User: What surface does this 93-residue minibinder cover on its target, a nucleotidyltransferase from Alphaproteobacteria?

Target: MPIPDLTPFGVLPTGCYDCTLAEIQARYTTNQHRQELWTSFQQFLHWINNQPRPANCLIDGGFTSDKAAPKDIDVVFDLSGCNDGDRNHWFIVFMSQRNQIYIDYRVDFWVYYPGAGNDLRAFFEYVKPEEALVRGMQPQDRKGLLRVVL

Starting binder: SKNKTAKEIFEEIEKIFAKIIKEIKEKNPDGRIAVIKSMLDLPLSNNIKANLAKQLQIYLIFEYFKNENEEVLKLLIELDKVYDELFDKIISE

Predicted starting complex, target first:
């Protein structure tokens, strides 16, 4: 499924778009800074290669926008389909290694699992008010996000 | 920490989260802001506090999208400030 063009506000249109890592790379590594972020993200993926796999991975934030120099790549592992052992594994990684993952890979790493009771997609469709103001968006305007199987 | 298992830590976080939601539901608008600000002072690691803040953001965003309640938006703005402070502390550690 193709990744849509950004809206005039410079963000993905509201929705969740199933795509491949190759499609994300092709679409968003548009300058040297973004290529360096993507390379670091690929090192993160290598680091997790022998660890349990989430059902899917959500990618959003400044990297999926027209921002020229995003600070990081926002990544959420959807653990809703994982057994208890795999869920505990990633929860431990999140609780103990999140800041080191950010330092090492510039990945803003989060986990999600079904205890929350809310639609995780709504969370990532939300645009922070400071960013919305800069972009000329209203607080209720939504953005989109990407979903990929690792 | 106190040699707690990941399961025990998760259960404690869920209990704390449920208490925060209960307080937000019961309190007036100023009290709700105070609850959010008090998250910085919880006797927990900054990573755990950041997890709680994100979980609360998910809950509040869902509530905001139901009817675009301005009061919920005020809570989200304050929670963004709390999260940003926690994030700065985390990356400086």
């Amino acid at each position: 499924m193709p990744i849509p063009d950004l809206t005039p506000f410079g963000v993905l249109p509201t929705g969740c778009y199933d795509c491949t890592l190759a499609e994300i790379q092709a679409r968003y590594t548009t300058n040297q800074h973004r290529q360096e972020l993507w390379t670091s993200f690929q090192q993160f993926l290598h680091w997790i290669n022998n660890q349990p796999r989430p059902a899917n991975c959500l990618i959003d934030g400044g990297f999926t926008s027209d921002k020229a120099a995003p600070k990081d790549i926002d990544v959420v592992f959807d653990l809703s389909g994982c057994n208890d052992g795999d869920r505990n594994h990633w929860f431990i990684v999140f609780m103990s290694q999140r800041n080191q993952i950010y330092i090492d890979y510039r990945v803003d790493f989060w986990v999600y699992y079904p205890g929350a009771g809310n639609d995780l997609r709504a969370f990532f469709e939300y645009v922070k008010p400071e960013e919305a103001l800069v972009r000329g968006m209203q607080p209720q305007d939504r953005k989109g996000l990407l979903r990929v199987v690792l | 920490s106190k040699n707690k298992t990941a399961k025990e830590i998760f259960e404690e976080i869920e209990k704390i989260f449920a208490k925060i939601i209960k307080e937000i539901k019961e309190k007036n608008p100023d009290g709700r802001i105070a609850v959010i600000k008090s998250m910085l002072d919880l006797p927990l690691s900054n990573n755990i506090k950041a997890n709680l803040a994100k979980q609360l953001q998910i809950y509040l965003i869902f509530e905001y999208f139901k009817n675009e309640n301005e009061e919920v938006l005020k809570l989200l703005i304050e929670l963004d400030k709390v999260y940003d402070e926690l994030f700065d502390k985390i990356i400086s550690e």

Model: It covers a hydrophobic patch that includes target Phe94, Met95, Trp110, Phe123 and Tyr126, alongside charged residues such as Arg98 and Lys128. Binder helices 1, 3 and 4 supply most contacts. All structures and binding effects here are computed, not measured. Each design is compared with the parent sequence, the best so far, and mutations carry forward only when they improve on it.

User: What happens with Asn51 to Asp and Tyr64 to Ala in the binder?

Model: Predicted binding is reduced. In the parent, these helix 3 residues touch target Phe94 and Gln140, respectively. The variant cannot be placed reliably, but a charge beside an aromatic ring and the loss of a large side chain could both be costly.

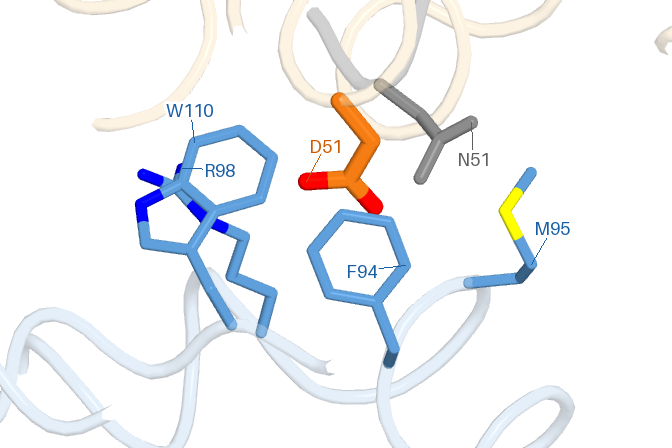
Asn51 to Asp laid onto the parent pose, with the old side chain gray, the new one orange, and target Phe94, Met95, Arg98 and Trp110 blue. Throughout, dashed lines are the polar contacts of just the one model drawn; the text counts only contacts that most of the models share.

User: And Lys54 to Leu with Phe87 to Asp?

Model: Predicted binding is essentially unchanged. On helix 3, leucine keeps lysine's contacts with target Trp110 and Phe123. On helix 4, Asp87 trades packing against target Arg98 and Tyr102 for a salt bridge to Arg98, perhaps an even exchange.

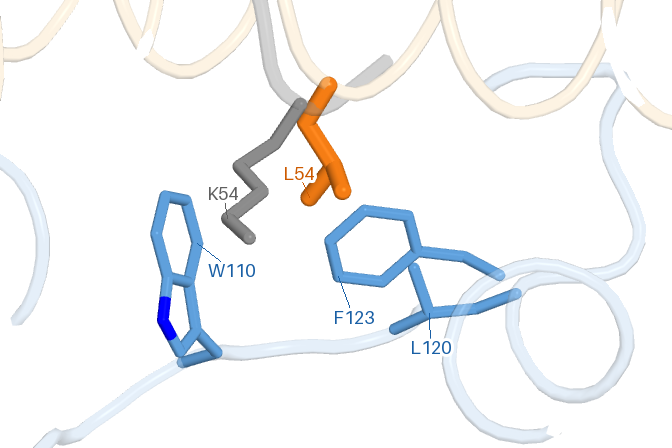
Lys54 to Leu beside target Trp110, Leu120 and Phe123.

User: What about Ile58 to Leu and Phe87 to Tyr?

Model: This design is expected to be a weaker binder. Ile58, on helix 3, rests against target Phe123, and binder Phe87 against target Arg98 and Tyr102. With no dependable pose for the variant, contacts cannot explain why such conservative changes hurt.

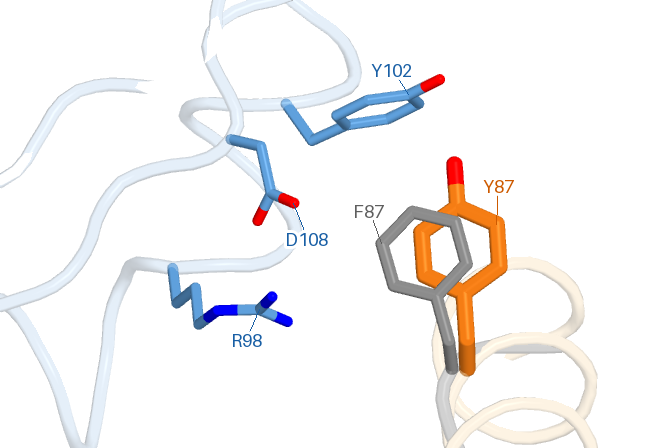
Phe87 to Tyr laid onto the parent pose, near target Arg98, Tyr102 and Asp108.

User: Asp80 to Asn with Phe87 to Gln?

Model: The pair is predicted to destabilize the complex. Helix 4 loses a negative charge beside target Lys128 and a ring against target Arg98 and Tyr102. Either might matter, though the new arrangement is uncertain.

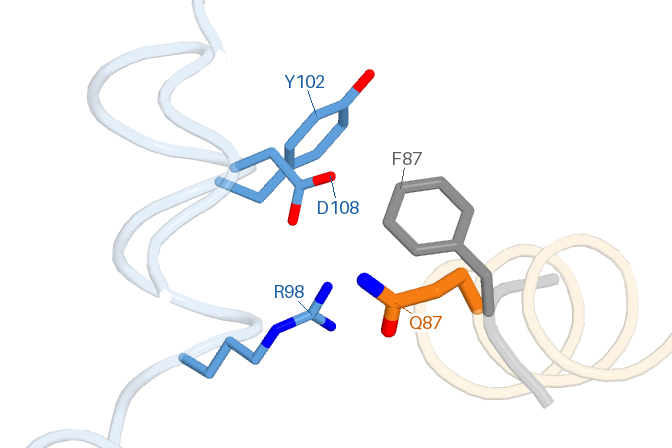
Phe87 to Gln laid onto the parent pose, near target Arg98, Tyr102 and Asp108.

User: How do Lys54 to Arg and Ile61 to Val fare?

Model: Predicted binding is improved, and this becomes the parent sequence. Both helix 3 positions keep their target partners: Trp110 and Phe123 for position 54, Phe123 and Tyr126 for position 61. Binder Phe87 also gains contact with target Asp108. Arginine's flat end may suit the aromatic rings despite the nearby positive charge of target Arg98, but neither mutation can take sole credit.

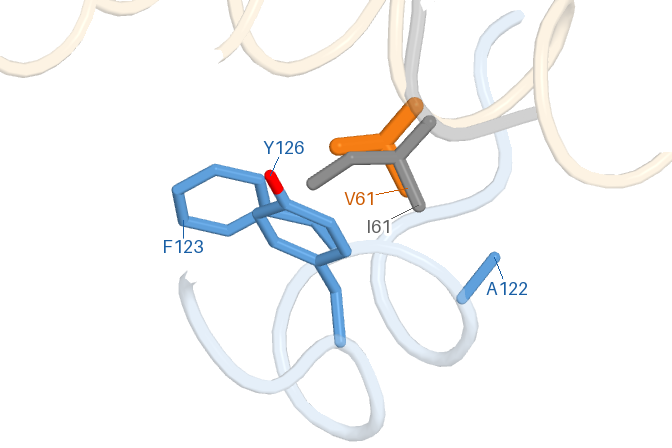
Ile61 to Val beside target Ala122, Phe123 and Tyr126.

User: Leu73 to Met and Asp84 to Gln?

Model: A weaker binder is expected. On the parent's helix 4, Leu73 meets target Pro129 and Pro139, while Asp84 pairs with target Lys128. The variant's placement is unclear, but neutral glutamine cannot keep that salt bridge, which may contribute.

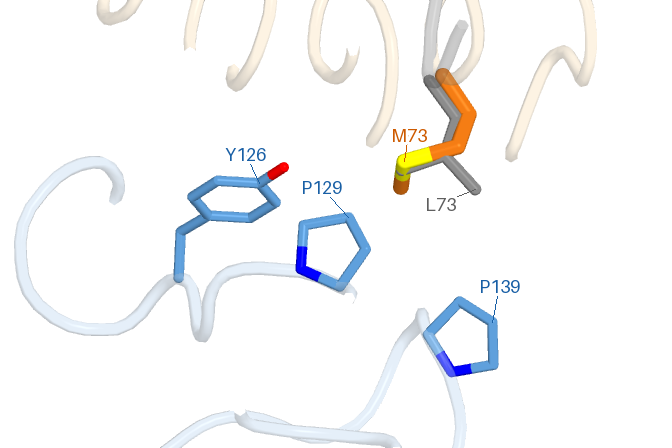
Leu73 to Met beside target Tyr126, Pro129 and Pro139.

User: What do Ile13 to Val and Ile91 to Glu do?

Model: Predicted binding is sharply reduced. Ile13, on helix 1, only grazes target Phe91 and Met95, while Ile91, on helix 4, lies against target Tyr102. No reliable pose emerges, so a penalty for replacing that nonpolar contact with a charge is only a guess.

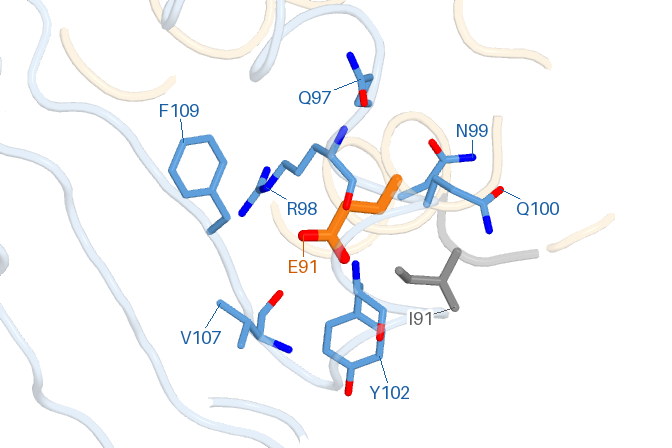
Ile91 to Glu laid onto the parent pose, near target Arg98, Asn99 and Tyr102.

User: And Asn51 to Ile with Arg54 to Lys?

Model: Predicted binding stays about the same. Isoleucine touches target Phe94 and Met95, as asparagine does in the parent. Lysine keeps the contacts with target Trp110 and Phe123, without arginine's close approach to target Arg98.

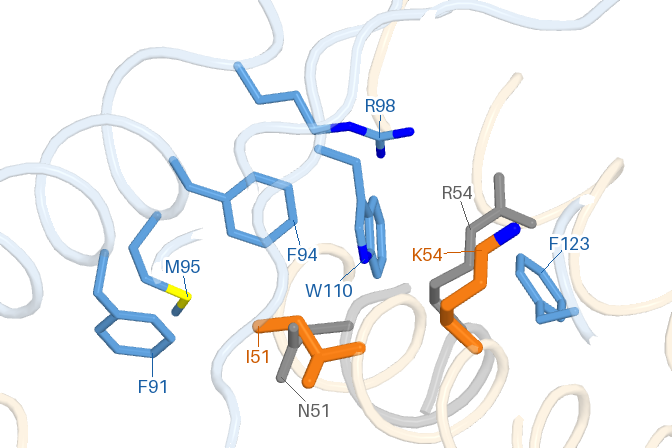
Arg54 to Lys and Asn51 to Ile beside target Phe94, Met95, Trp110 and Phe123.

User: Phe87 to Lys and Ile91 to Leu?

Model: These are predicted to stabilize the complex, and both join the parent sequence. Lys87 gives up phenylalanine's contact with target Arg98, stays against Tyr102, and forms salt bridges with target Asp72 and Asp108. Leu91 reaches beyond target Tyr102 to Ile103 and Arg106. Binder Arg54 also gains salt bridges to target Asp74 and Asp108. Charge pairing and broader packing plausibly both help.

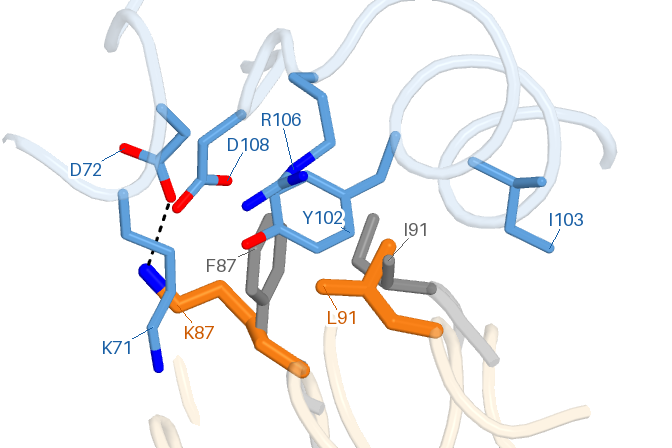
Phe87 to Lys and Ile91 to Leu, with the old binder laid onto the new pose, near target Asp72, Tyr102, Ile103 and Asp108.

User: What about Ala50 to Lys and Leu91 to Gln?

Model: Predicted binding is reduced. Ala50, on helix 3, hardly reaches target Arg98, whereas lysine presses against that like charge while pairing with target Asp108. Gln91 hydrogen-bonds to target Arg106 but loses Tyr102 and Ile103. Binder Arg54 also loses target Asp74, and binder Lys87 nears target Lys128. Crowded positive charges and lost packing may outweigh the new bonds.

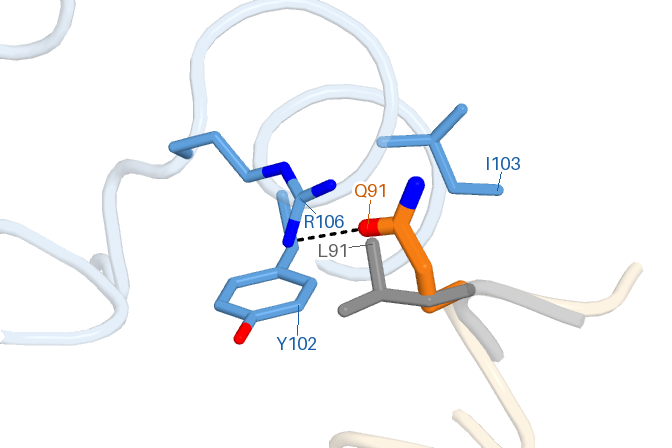
Leu91 to Gln beside target Tyr102, Ile103 and Arg106.

User: Ala50 to Gly with Asp80 to Tyr?

Model: This is expected to be a much weaker binder. In the parent, Ala50 brushes target Arg98, and Asp80 hydrogen-bonds to target Tyr126 beside Lys128. Glycine may loosen the helix and tyrosine may be too bulky, but there is no trustworthy pose to check.

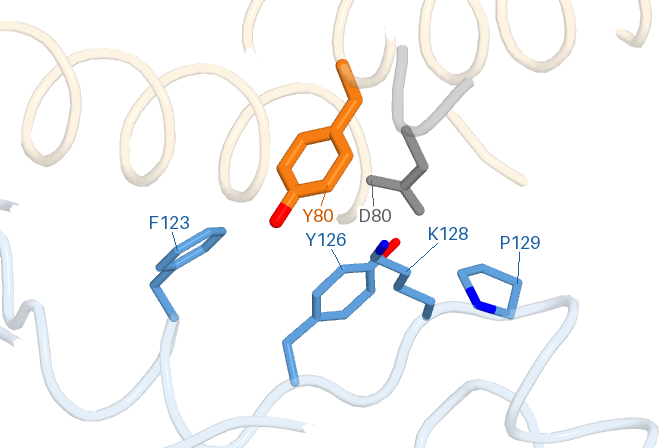
Asp80 to Tyr laid onto the parent pose, near target Tyr126, Lys128 and Pro129.

User: How about Asn51 to Ile and Phe62 to Ile?

Model: This design is expected to be a stronger binder and becomes the parent sequence. Position 51 now meets target Met95 and Trp110 as well as Phe94, while position 62, also on helix 3, keeps target Asp119 but loses Ala122. Binder Asn47 gains a hydrogen bond to target Arg98, and binder Arg54 loses both its closeness to that charge and its bridge to target Asp74. Ile51 seems to suit the hydrophobic patch, yet it brings no gain in its earlier pairing, so context or Ile62 may matter.

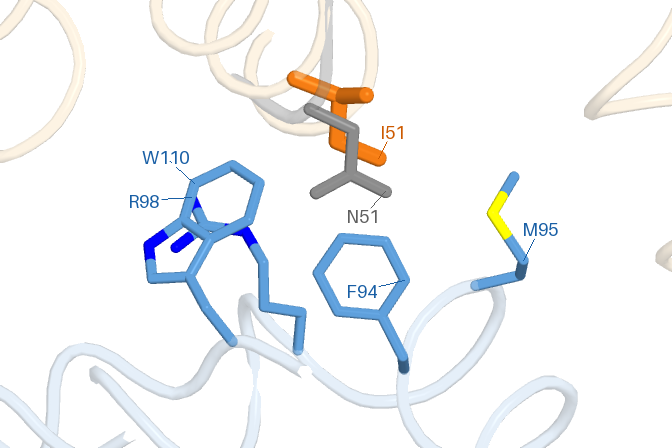
Asn51 to Ile beside target Phe94, Met95, Arg98 and Trp110.

User: Phe10 to Leu and Arg54 to Asn?

Model: They are predicted to destabilize the complex greatly. Position 10, on helix 1, shifts from target Phe91 to Met95. Asn54 keeps target Trp110 and hydrogen-bonds to Arg98, but loses Phe123 and the Asp108 salt bridge. Binder Ile51 also parts from Trp110. Asparagine may be too short and polar here.

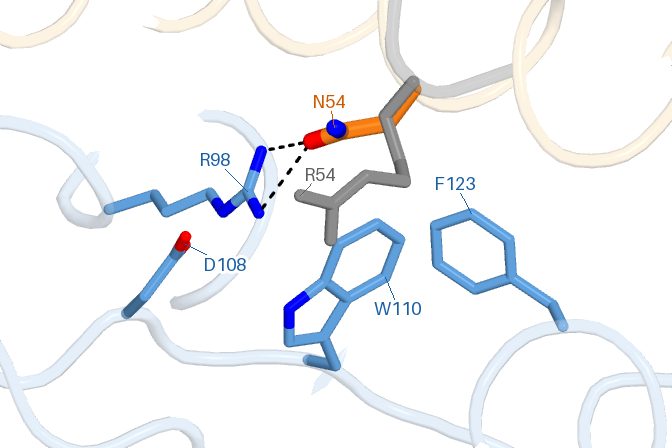
Arg54 to Asn beside target Arg98, Asp108, Trp110 and Phe123.

User: And Ile13 to Phe with Arg54 to Gln?

Model: Predicted binding is greatly reduced. Position 13 still touches target Met95. Gln54, like asparagine, bonds to target Arg98 while losing Phe123 and Asp108, and binder Ile51 again loses target Trp110. The repeated pattern points toward position 54, though neither design isolates it.

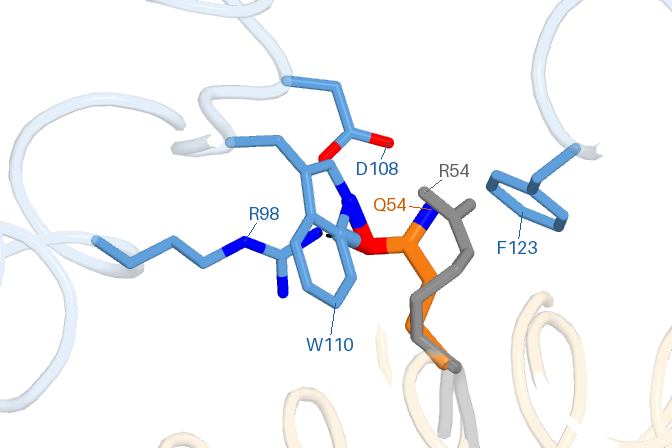
Arg54 to Gln beside target Arg98, Asp108, Trp110 and Phe123.

User: What do Glu68 to Met and Tyr83 to Trp do?

Model: A far weaker binder is expected. Loop position 68 stays against target Gln140. On helix 4, Tyr83 hydrogen-bonds to target Arg98, Asp108 and Trp110, whereas tryptophan only skims the first two. Binder Asn47, Ile51 and Tyr64 lose contacts too. The larger ring, lacking a hydroxyl, probably fits this polar network poorly.

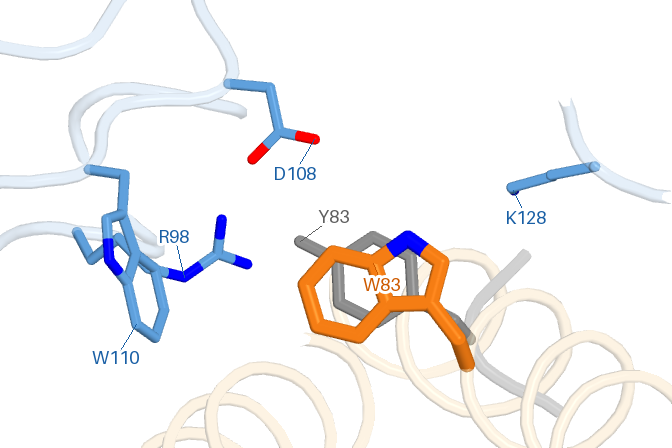
Tyr83 to Trp beside target Arg98, Asp108, Trp110 and Lys128.

User: Phe17 to Leu with Phe65 to Tyr?

Model: Predicted binding is about unchanged. Position 17, on helix 1, has no consistent target contact either way. Phe65, on helix 3, meets target Ala122, Tyr126, Gln140 and Arg142, while tyrosine keeps only Arg142. The contacts do not explain why that loss is tolerated.

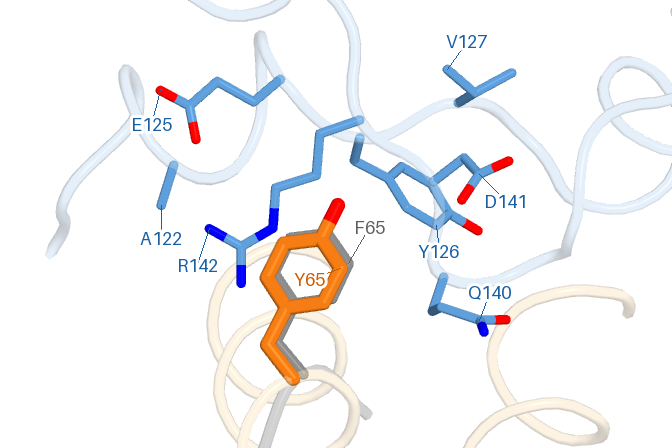
Phe65 to Tyr beside target Ala122, Tyr126, Gln140 and Arg142.

User: Arg54 to Lys and Tyr64 to Trp?

Model: The complex is predicted to be about as stable as before. Lys54 loses the bridge to target Asp108 but retains Trp110 and Phe123. Trp64 keeps tyrosine's contacts with target Pro139 and Gln140 and adds a hydrogen bond to the Pro139 backbone, which may compensate.

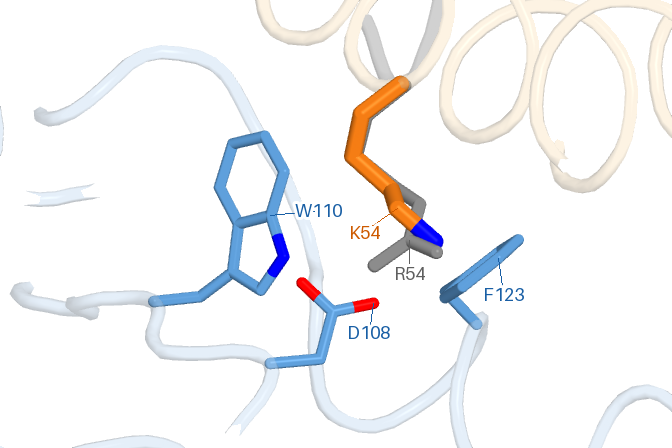
Arg54 to Lys beside target Asp108, Trp110 and Phe123.

User: What about Ile77 to Tyr and Tyr83 to Glu?

Model: Predicted binding is much reduced. Position 77, on helix 4, remains against target Pro129 and Glu130. Glu83 pairs with target Lys128 but abandons Arg98, Asp108 and Trp110, and binder Ala6 and Asn47 also lose contacts. Losing tyrosine's network is again a likely cause.

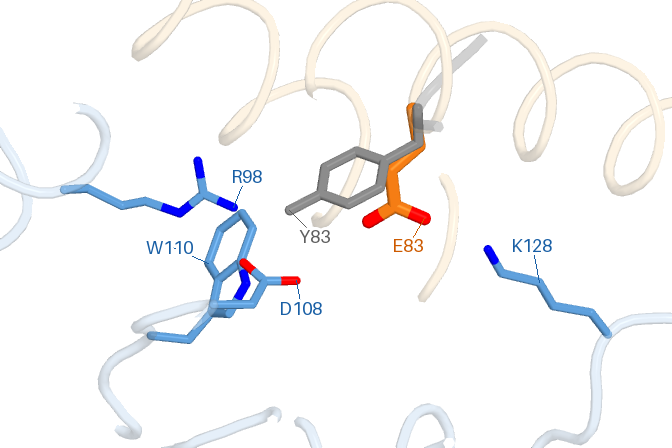
Tyr83 to Glu beside target Arg98, Asp108, Trp110 and Lys128.

User: Which design is best overall?

Model: The best sequence is: SKNKTAKEIFEEIEKIFAKIIKEIKEKNPDGRIAVIKSMLDLPLSNNIKAILARQLQIYLVIEYFKNENEEVLKLLIELDKVYDELKDKILSE

It carries Asn51 to Ile, Lys54 to Arg, Ile61 to Val, Phe62 to Ile, Phe87 to Lys and Ile91 to Leu. It is expected to be a much stronger binder than the start, and its interface is modelled with confidence.

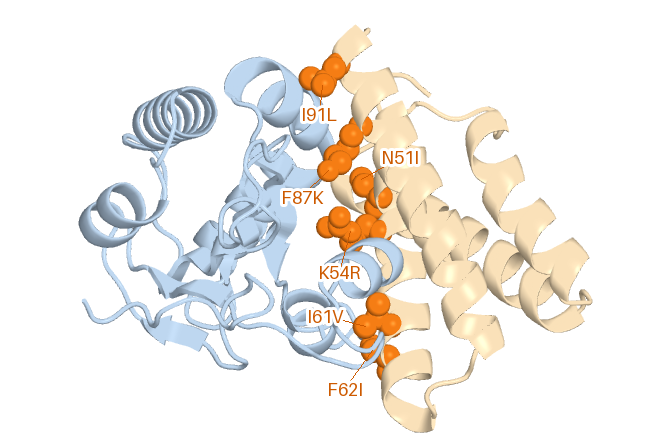
The final complex, with the target pale blue, the binder pale orange and the mutated side chains as orange spheres.

User: What does this target want from a binder?

Model: On binder helix 3, the predictions favor hydrophobic side chains at 51, 58 and 61, covering target Phe94, Met95, Trp110, Phe123 and Tyr126. Position 54 appears to need contact with both Trp110 and Phe123, which arginine, lysine and leucine provide.

On helix 4, they favor Tyr83 for its hydrogen bonds, aspartates at 80 and 84 beside target Lys128, lysine at 87 facing target Asp72 and Asp108, and leucine at 91 against target Tyr102 and Ile103.

Because the mutations come in pairs, individual preferences are inferred. With that caution, the predictions disfavor asparagine or glutamine at 54, aspartate at 51, polar residues at 91, and replacing Asp80, Tyr83 or Asp84.